Side-chain substitutions in a nanobody designed against holo-[acyl-carrier-protein] synthase

The target is a bacterial holo-[acyl-carrier-protein] synthase: MSLHGIGVDIVDIARIQRLLDRHGERFLARCFRPGELGSAADGRDRFGLAARVAGRWAVKEACLKAMGGDLRGIPYADIEVSREQGAGPSVTLHGRAAAAHADRGGGRILASLSHERRAAVGMVVIEG

The starting binder is a nanobody, numbered sequentially along its chain: EVQLVESGGGLVQAGGSLRLSCVASGITLKNNTNAWYRQPPGNERDWVATIFSKVKLYADSVKGRFTVSRDNAKNTLYLQMNSLEPEDTATYYCWDDKERIWGQGTLVTVSS

Predicted complex (target, then binder):
């Protein structure tokens, strides 16, 4: 098994909070798929939402970097980040992201994320 | 010293196009959230467009006609304005969210 790509990204949670405050649904609808953030995306838990958004955003960014970084035109919603209870994040590619991944040979996409009070970190590894 | 300096405004006929520039110094725009706002004569500043990472958001009134972009090598934010209407007449300001600073503005006048 070979490593075909690796990406990491750090996201300031306060910046995500400000994006949610100023652009709310426009931001979420542009970058996330319906249901990707769960039911709390209605804005009632704004602290928890900003951290979840930041974590998933960091994974989306890390995924783009792992795929080579020259993937202009790929919507962030094409990189779906889901998280099941007790498991790390999973990445599902759609549309242009899926096509680009297949064009470079495909491979298993592994992801991890973590956050503290001020920042979220996402990491993606793509196996050959 | 942190500065944002807009340029490229001027007088243009309705239906025309104009490209605004905002050069940043003292900060790096890469990875920041940047935006364009405009202030029509005698009115409040209105949001026009925001760029963060590869994502671009637009006010409904300009969607399809304006494009925001950023050249990280030149540390410059752009606003391409097509199909201009008299209602687009305003002073246009760029904004950096991290430093919470405005540029000095550039006047765009669209004549009929």
């Amino acid at each position: 098994m070979s490593l075909h790509g690796i990406g990491v990204d750090i996201v300031d949670i306060a910046r995500i909070q400000r994006l949610l405050d100023r652009h709310g649904e426009r931001f979420l609808a542009r970058c996330f798929r319906p249901g990707e953030l769960g039911s709390a995306a209605d804005g009632r838990d704004r602290f928890g939402l900003a951290a979840r958004v930041a974590g998933r955003w960091a994974v989306k960014e890390a995924c783009l970097k792992a795929m080579g970084g020259d993937l202009r035109g790929i919507p962030y919603a094409d990189i779906e980040v889901s998280r099941e209870q007790g498991a790390g994040p999973s990445v599902t590619l759609h549309g242009r992201a899926a096509a680009a991944h297949a064009d470079r040979g495909g491979g298993r996409i592994l992801a991890s994320l973590s956050h503290e009070r001020r920042a979220a970190v996402g990491m993606v590894v793509i196996e050959g | 010293e942190v500065q944002l300096v807009e340029s490229g405004g001027g007088l243009v006929q309705a239906g025309g196009s104009l490209r605004l520039s905002c050069v940043a110094s003292g900060i790096t725009l890469k990875n920041n959230t940047n935006a364009w706002y405009r202030q029509p004569p005698g009115n409040e500043r209105d949001w026009v467009a925001t760029i963060f990472s590869k994502v671009k958001l637009y006010a409904d009134s300009v969607k399809g006609r304006f494009t925001v972009s950023r050249d990280n090598a030149k540390n410059t934010l752009y606003l391409q304005m097509n199909s201009l209407e008299p209602e687009d007449t305003a002073t246009y300001y760029c904004w950096d969210d991290k430093e919470r600073i405005w540029g000095q503005g550039t006047l765009v006048t669209v004549s009929s």

All structures are computed models of the complex, and all binding outcomes are predictions drawn from them rather than measurements.

The first mutant combines Asn31Gly in CDR1 with Lys56Thr in CDR2. The binder's Asn31 hydrogen-bonds through its backbone to target Arg15, and its Lys56 grazes target Arg30. The mutant scores above the starting design and becomes the parent. Both contacts persist, so they do not explain the gain, although removing a lysine near an arginine may ease charge repulsion.

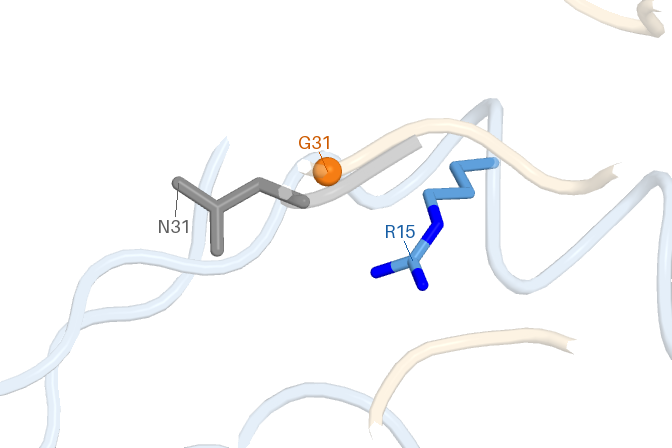
Asn31Gly beside target Arg15, with the old side chain in gray, the new one in orange and target residues in blue. In every panel, a dashed line is a polar contact in that particular model; the text counts only contacts that most of the models share.

Phe52Val in CDR2 is paired with Asp97Glu in CDR3. Phe52 rests against target Leu19, Phe27 and Trp57, while Asp97 forms a salt bridge with target Arg18. This pair is strongly disfavored by the calculation. Val52 reaches only Leu19, whereas Glu97 bridges to both Arg18 and Arg22 of the target. The binder's Ser53 and Lys54 also gain contacts with target Tyr76 and Leu64, respectively. The lost aromatic packing probably outweighs these additions, although neither substitution is tested alone.

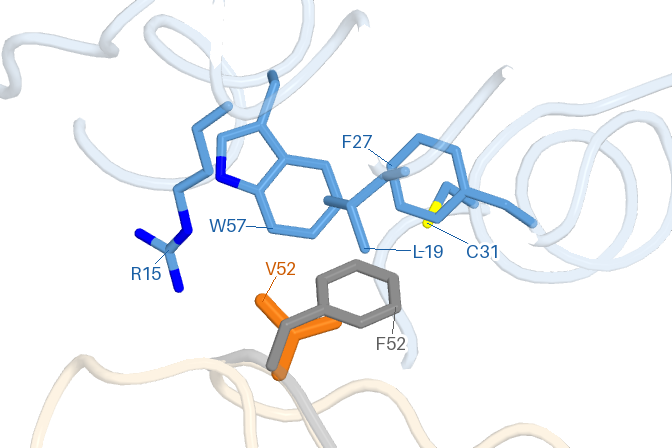
Phe52Val among target Arg15, Leu19, Phe27, Cys31 and Trp57.

Asn32Gly, Thr50Ser and Phe52Tyr are introduced together. In the parent, Asn32 of CDR1 brushes target Arg15, Thr50 of CDR2 lies against and hydrogen-bonds to target His23, and Phe52 occupies its hydrophobic patch. The mutant is a much poorer predicted binder, and its position on the target is uncertain. Glycine may loosen the loop and serine lacks threonine's methyl group, but no single substitution can be held responsible.

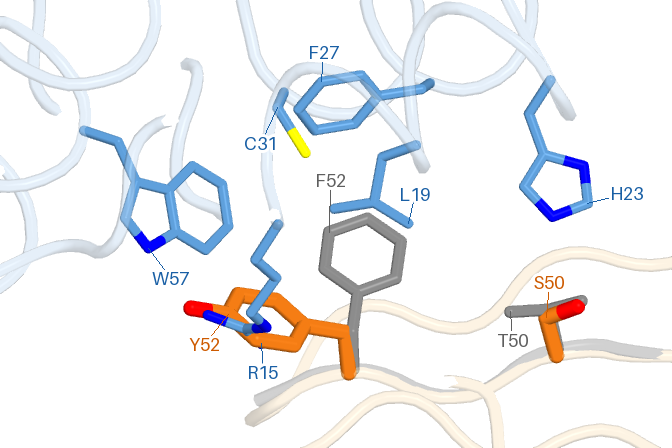
Phe52Tyr and Thr50Ser overlaid on the parent's pose, near target Leu19, His23, Phe27 and Trp57.

Lys54Leu and Asp97Leu replace two charged binder residues, the CDR2 lysine that leans on target Tyr76 and the aspartate paired with target Arg18. The result scores far below the parent, and no reliable binding orientation emerges. Leucine cannot form a salt bridge and is shorter than lysine, so either change could contribute.

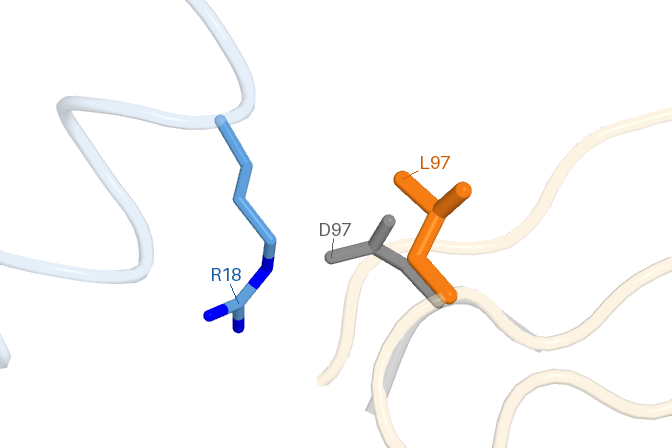
Asp97Leu overlaid on the parent's pose, beside target Arg18.

Lys54Arg alone changes the binder residue that contacts target Tyr76. This mutant is predicted to bind more tightly and is the new parent. Arg54 keeps that contact, adds one with target Leu64 and hydrogen-bonds to the backbone of Leu71 in a target loop. The charge is unchanged, so the benefit probably comes from arginine's longer reach and its flat guanidinium group, which can both pack and donate hydrogen bonds.

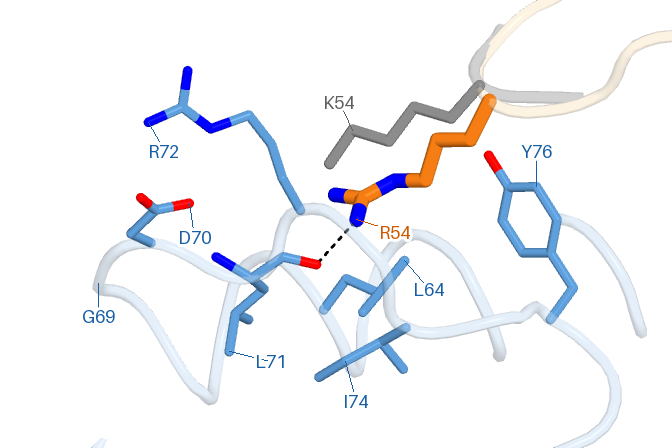
Lys54Arg with nearby target residues, including Leu64, Leu71 and Tyr76.

The next mutant carries Thr33Val, Phe52Tyr and Val55Leu. Thr33 of CDR1 only skims target Arg15 and Leu19, Phe52 meets target Leu19, Phe27 and Trp57, and Val55 of CDR2 lies against target Arg30, Cys31, Trp57 and Tyr76. The calculation favors the combination, and all three are carried forward. Val33 now sits firmly against Arg15 and Leu19. Tyr52 keeps Leu19 and Trp57 and adds packing and a hydrogen bond with Arg15, while Leu55 contacts Phe27, Cys31 and Trp57. The binder's Arg54 also gains a backbone hydrogen bond to target Tyr76. Together the changes appear to cover the hydrophobic patch better while anchoring its polar edge. Tyrosine is thus tolerated at position 52, which suggests that its earlier poor showing depends on the surrounding sequence.

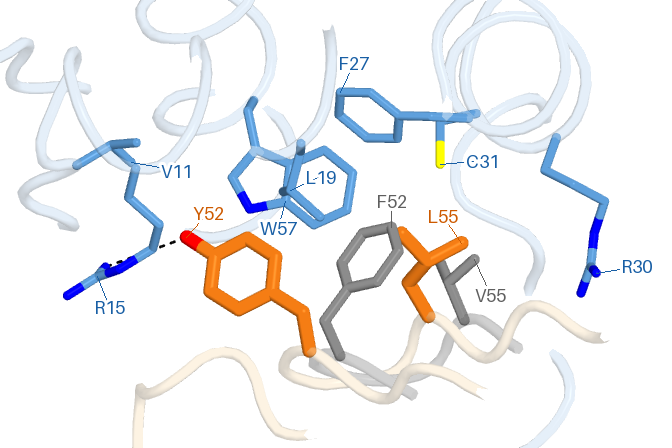
Phe52Tyr and Val55Leu among target Arg15, Leu19, Phe27, Cys31 and Trp57.

Thr50Pro and Leu55Gly alter the binder's contact with target His23 and its contacts with target Phe27, Cys31 and Trp57. Predicted binding is much weaker, and the model cannot place the nanobody with certainty. Proline removes a hydroxyl and constrains the backbone, while glycine leaves no side chain for the hydrophobic patch. Either could unseat CDR2.

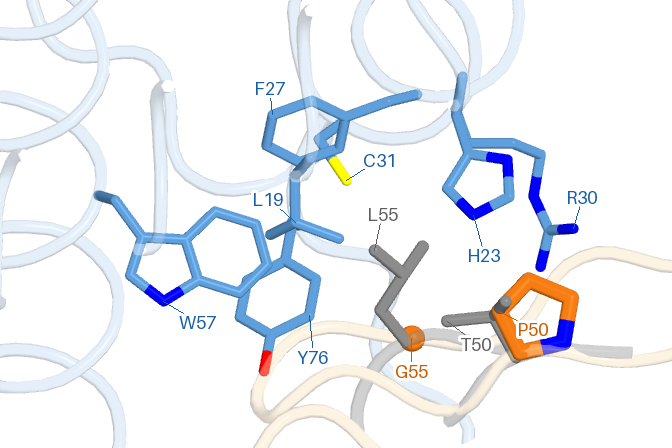
Leu55Gly and Thr50Pro overlaid on the parent's pose, near target His23, Phe27, Cys31 and Trp57.

Val33Pro is combined with Asp97Ser. The binder's valine sits against target Arg15 and Leu19, and its aspartate pairs with target Arg18. This mutant falls far below the parent in predicted binding. Pro33 retains the valine's contacts, but Ser97 makes only glancing contact with Arg18, and the hydrogen bond from binder Tyr52 to Arg15 disappears. The missing salt bridge is a likely cost, and proline may also distort CDR1.

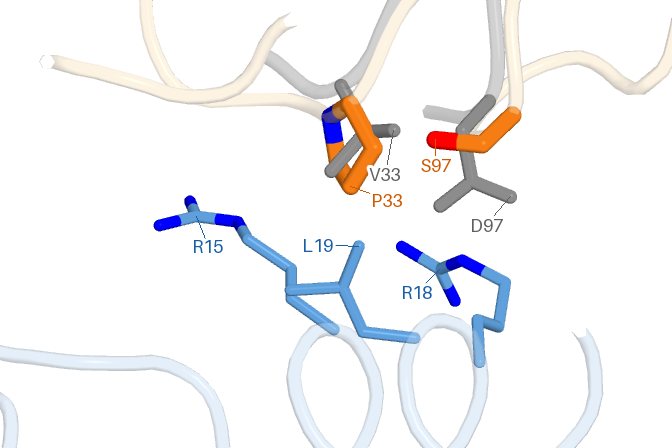
Val33Pro and Asp97Ser beside target Arg15, Arg18 and Leu19.

Thr50Gln, Leu55Phe and Thr56Glu all lie in CDR2. In the parent, Thr50 engages target His23, Leu55 contacts target Phe27, Cys31 and Trp57, and Thr56 makes a backbone hydrogen bond to target Arg30. The calculation strongly disfavors the mutant. Both hydrogen bonds survive, but Gln50 no longer nestles against His23, and Phe55 trades Trp57 for Arg30. Although binder Tyr52 gains target Ile16, binder Trp47 loses target Arg22 and Arg26, and binder Leu57 loses Phe27. The larger side chains may prop the two surfaces apart.

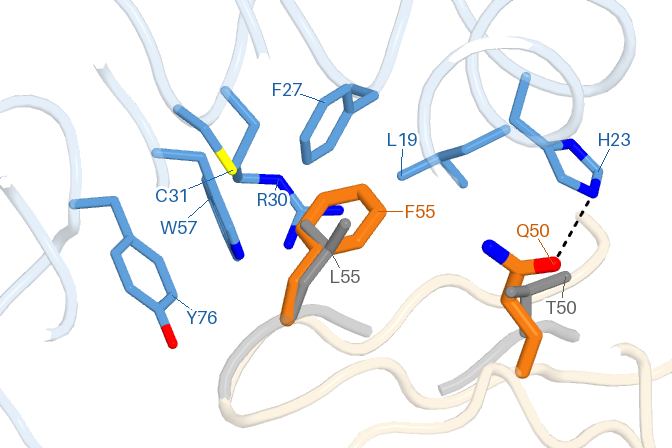
Leu55Phe and Thr50Gln near target His23, Phe27, Arg30, Cys31 and Trp57.

Tyr52Trp, Arg54Gly and Tyr58Gln also alter CDR2. Tyr52 contacts target Arg15, Leu19 and Trp57, Arg54 contacts target Leu64 and Tyr76, and the backbone of Tyr58 hydrogen-bonds to target Arg26. The mutant is a far poorer predicted binder. The nanobody shifts, placing Trp52 against target Val8, Ile10, Val121 and Met123 and Gln58 loosely beside target Leu110. Gly54 has no stable partner, and the binder's Tyr37 and Trp47 release target Arg22. A bulkier ring and the loss of arginine plausibly spoil the original fit.

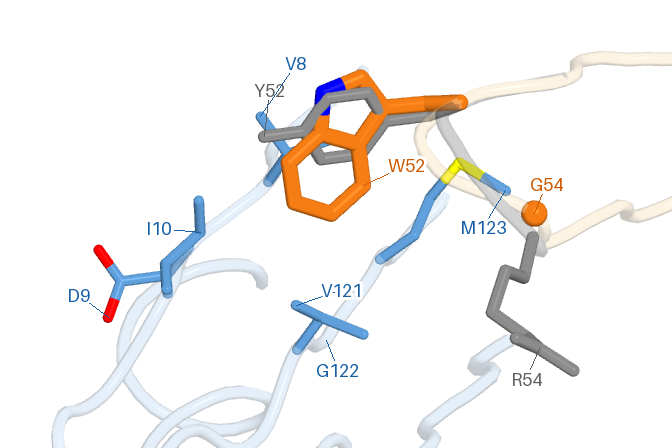
Tyr52Trp and Arg54Gly near target Val8, Ile10, Val121 and Met123, with the parent overlaid on the mutant's pose.

Tyr52Asn, Ser53Ala and Arg54Ser change consecutive binder residues. Tyr52 spans target Arg15, Leu19 and Trp57, Ser53 hydrogen-bonds to target Glu61 and Tyr76, and Arg54 lies along target Leu64 and Tyr76. The mutant scores far below the parent and has no well-defined placement. Losing a ring, a hydroxyl and a long side chain at once probably leaves this loop too little to hold on with.

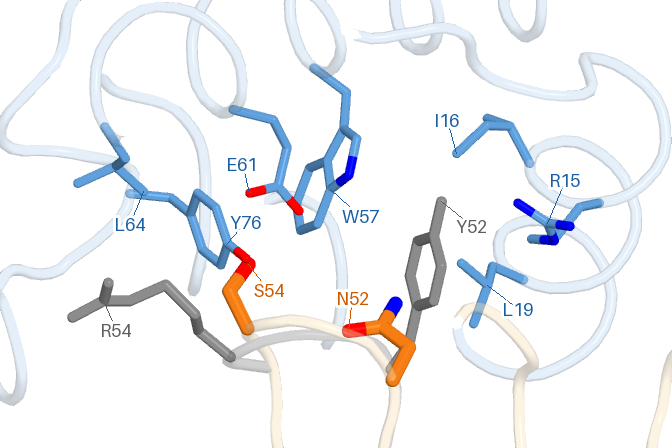
Tyr52Asn and Arg54Ser overlaid on the parent's pose, near target Arg15, Leu19, Trp57, Leu64 and Tyr76.

Thr56Val and Asp97Val act on the binder's backbone hydrogen bond to target Arg30 and its salt bridge to target Arg18. The pair is predicted to bind much more weakly. Val56 preserves the backbone bond, and Val97 still touches Arg18 but offers no opposite charge. Binder Tyr52 again loses its hydrogen bond to target Arg15. The resemblance to the Asp97Ser mutant points toward the missing carboxylate, without isolating it.

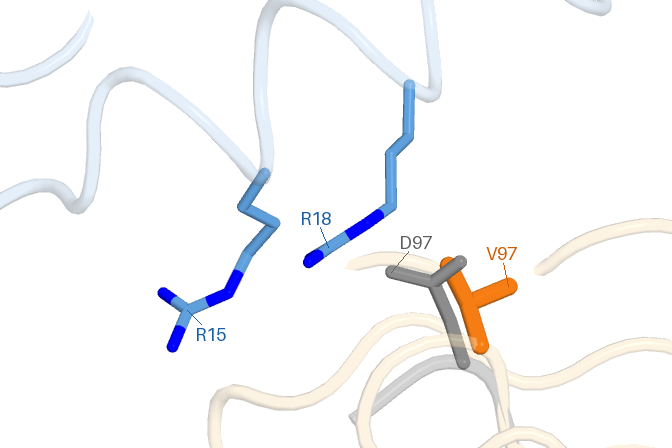
Asp97Val beside target Arg15 and Arg18.

Arg54Lys restores the original binder residue in place of the arginine that contacts target Leu64 and Tyr76. On its own, this reversion is heavily disfavored by the calculation. The nanobody adopts a different pose in which Lys54 makes no consistent contact. Positive charge alone evidently does not suffice here. Since earlier parents accommodate lysine, the reshaped CDR2 may depend more on arginine's reach and shape.

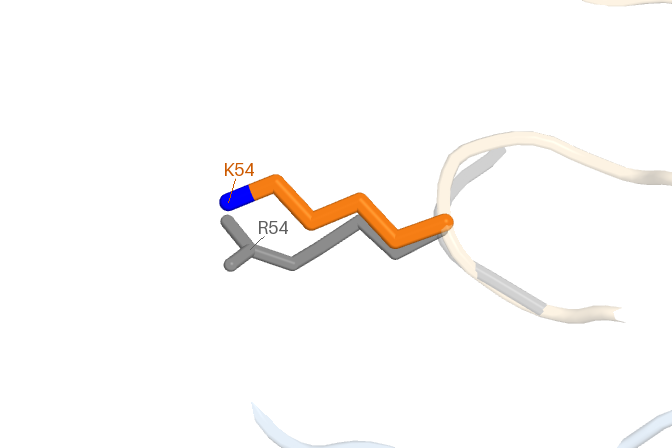
Arg54Lys with the parent overlaid on the mutant's pose and no target residue close enough to draw.

Gly31Trp and Tyr58Asp replace a binder glycine lightly touching target Arg15 and a tyrosine whose backbone bonds to target Arg26. The mutant scores about level with the parent, which is retained. Trp31 and Asp58 form backbone hydrogen bonds to Arg15 and Arg26, respectively. Main-chain contacts need no particular side chain, which may explain why such large chemical changes matter so little.

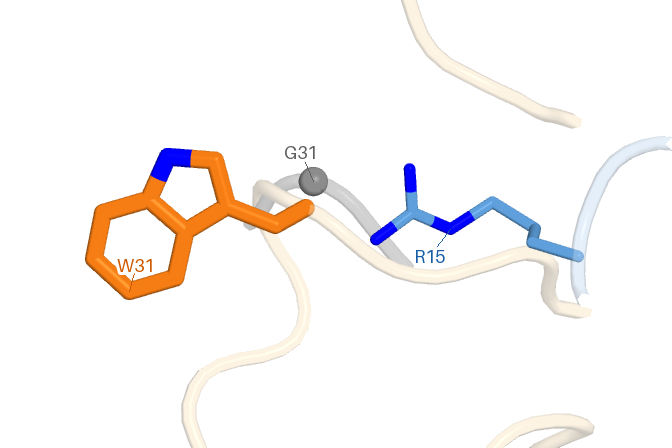
Gly31Trp beside target Arg15.

Gly31Leu, Leu57Met and Asp97Leu are made together. In the parent, Gly31 grazes target Arg15, Leu57 of CDR2 fits against target His23, Arg26, Phe27 and Arg30, and Asp97 pairs with target Arg18. The mutant is predicted to bind far more weakly. The nanobody moves, bringing Met57 to target Leu110, Ala111, Ser112, Met123 and Val125, and Leu97 to target Ile6. Leu31 has no lasting contact, and binder Val33 and Trp47 leave target Leu19 and Arg22, respectively. Because position 31 tolerates tryptophan, the lost salt bridge and the altered fit at position 57 are likelier causes.

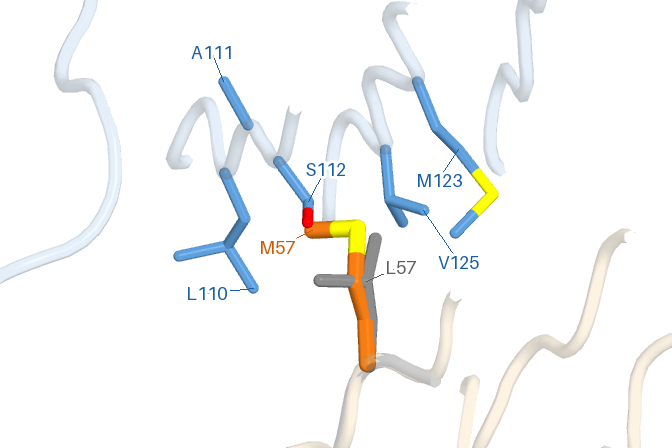
Leu57Met near target Leu110, Ala111, Ser112, Met123 and Val125, with the parent overlaid on the mutant's pose.

Tyr52Leu, Arg54Tyr and Ala59Tyr change the binder's contacts with target Arg15, Leu19 and Trp57, with target Leu64 and Tyr76, and, marginally, with target Arg26. The result is a much poorer predicted binder whose orientation remains unresolved. Leucine lacks the ring and hydroxyl of Tyr52, and tyrosine may not reproduce the reach of Arg54. The effect of the added bulk at position 59 cannot be separated.

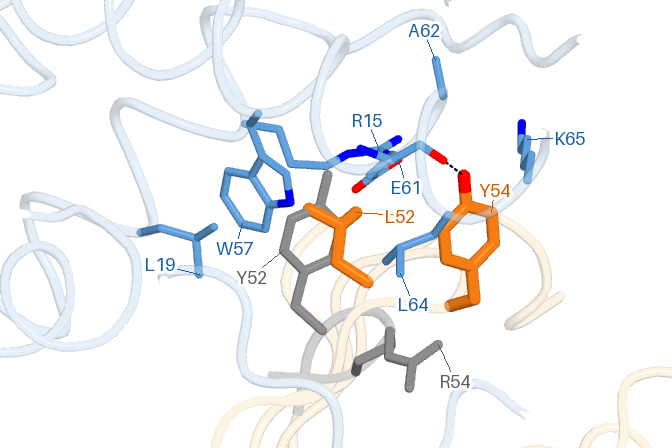
Tyr52Leu and Arg54Tyr near target Arg15, Leu19, Trp57, Glu61 and Leu64.

The best design carries Asn31Gly, Thr33Val, Phe52Tyr, Lys54Arg, Val55Leu and Lys56Thr. It scores far above the starting nanobody, and its interface is modeled with confidence.

Its sequence is: EVQLVESGGGLVQAGGSLRLSCVASGITLKGNVNAWYRQPPGNERDWVATIYSRLTLYADSVKGRFTVSRDNAKNTLYLQMNSLEPEDTATYYCWDDKERIWGQGTLVTVSS

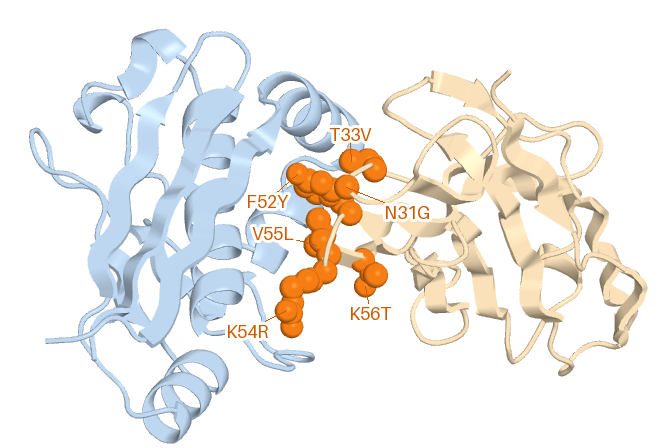
The final complex, with the target in pale blue, the binder in pale orange and the side chains that differ from the start as orange spheres.

The predictions favor a binder whose CDR2 covers the target's helical hydrophobic patch of Leu19, Phe27, Cys31 and Trp57. They prefer an aromatic residue at binder position 52, with tyrosine also reaching target Arg15, and medium aliphatic side chains at 33, 55 and 57. The clearest single preference is arginine at 54, against target Leu64 and Tyr76. Small hydroxyl side chains at 50 and 53 suit target His23 and the Glu61 and Tyr76 pair, respectively.

Around the patch, the target's arginines appear to call for acidic or aromatic partners. Binder Asp97 pairs with Arg18, and in the framework Asp60 pairs with Arg26 while Tyr37 and Trp47 lie against Arg22. Binder Arg100 remains near Arg18, a possible repulsion that is untested. Positions 31 and 58 seem permissive, and 56 also binds through its backbone. The calculations disfavor mutants that lose the ring at 52, replace Arg54 or Thr50, put glycine or phenylalanine at 55, or remove the charge at 97, although most of this evidence comes from combined substitutions.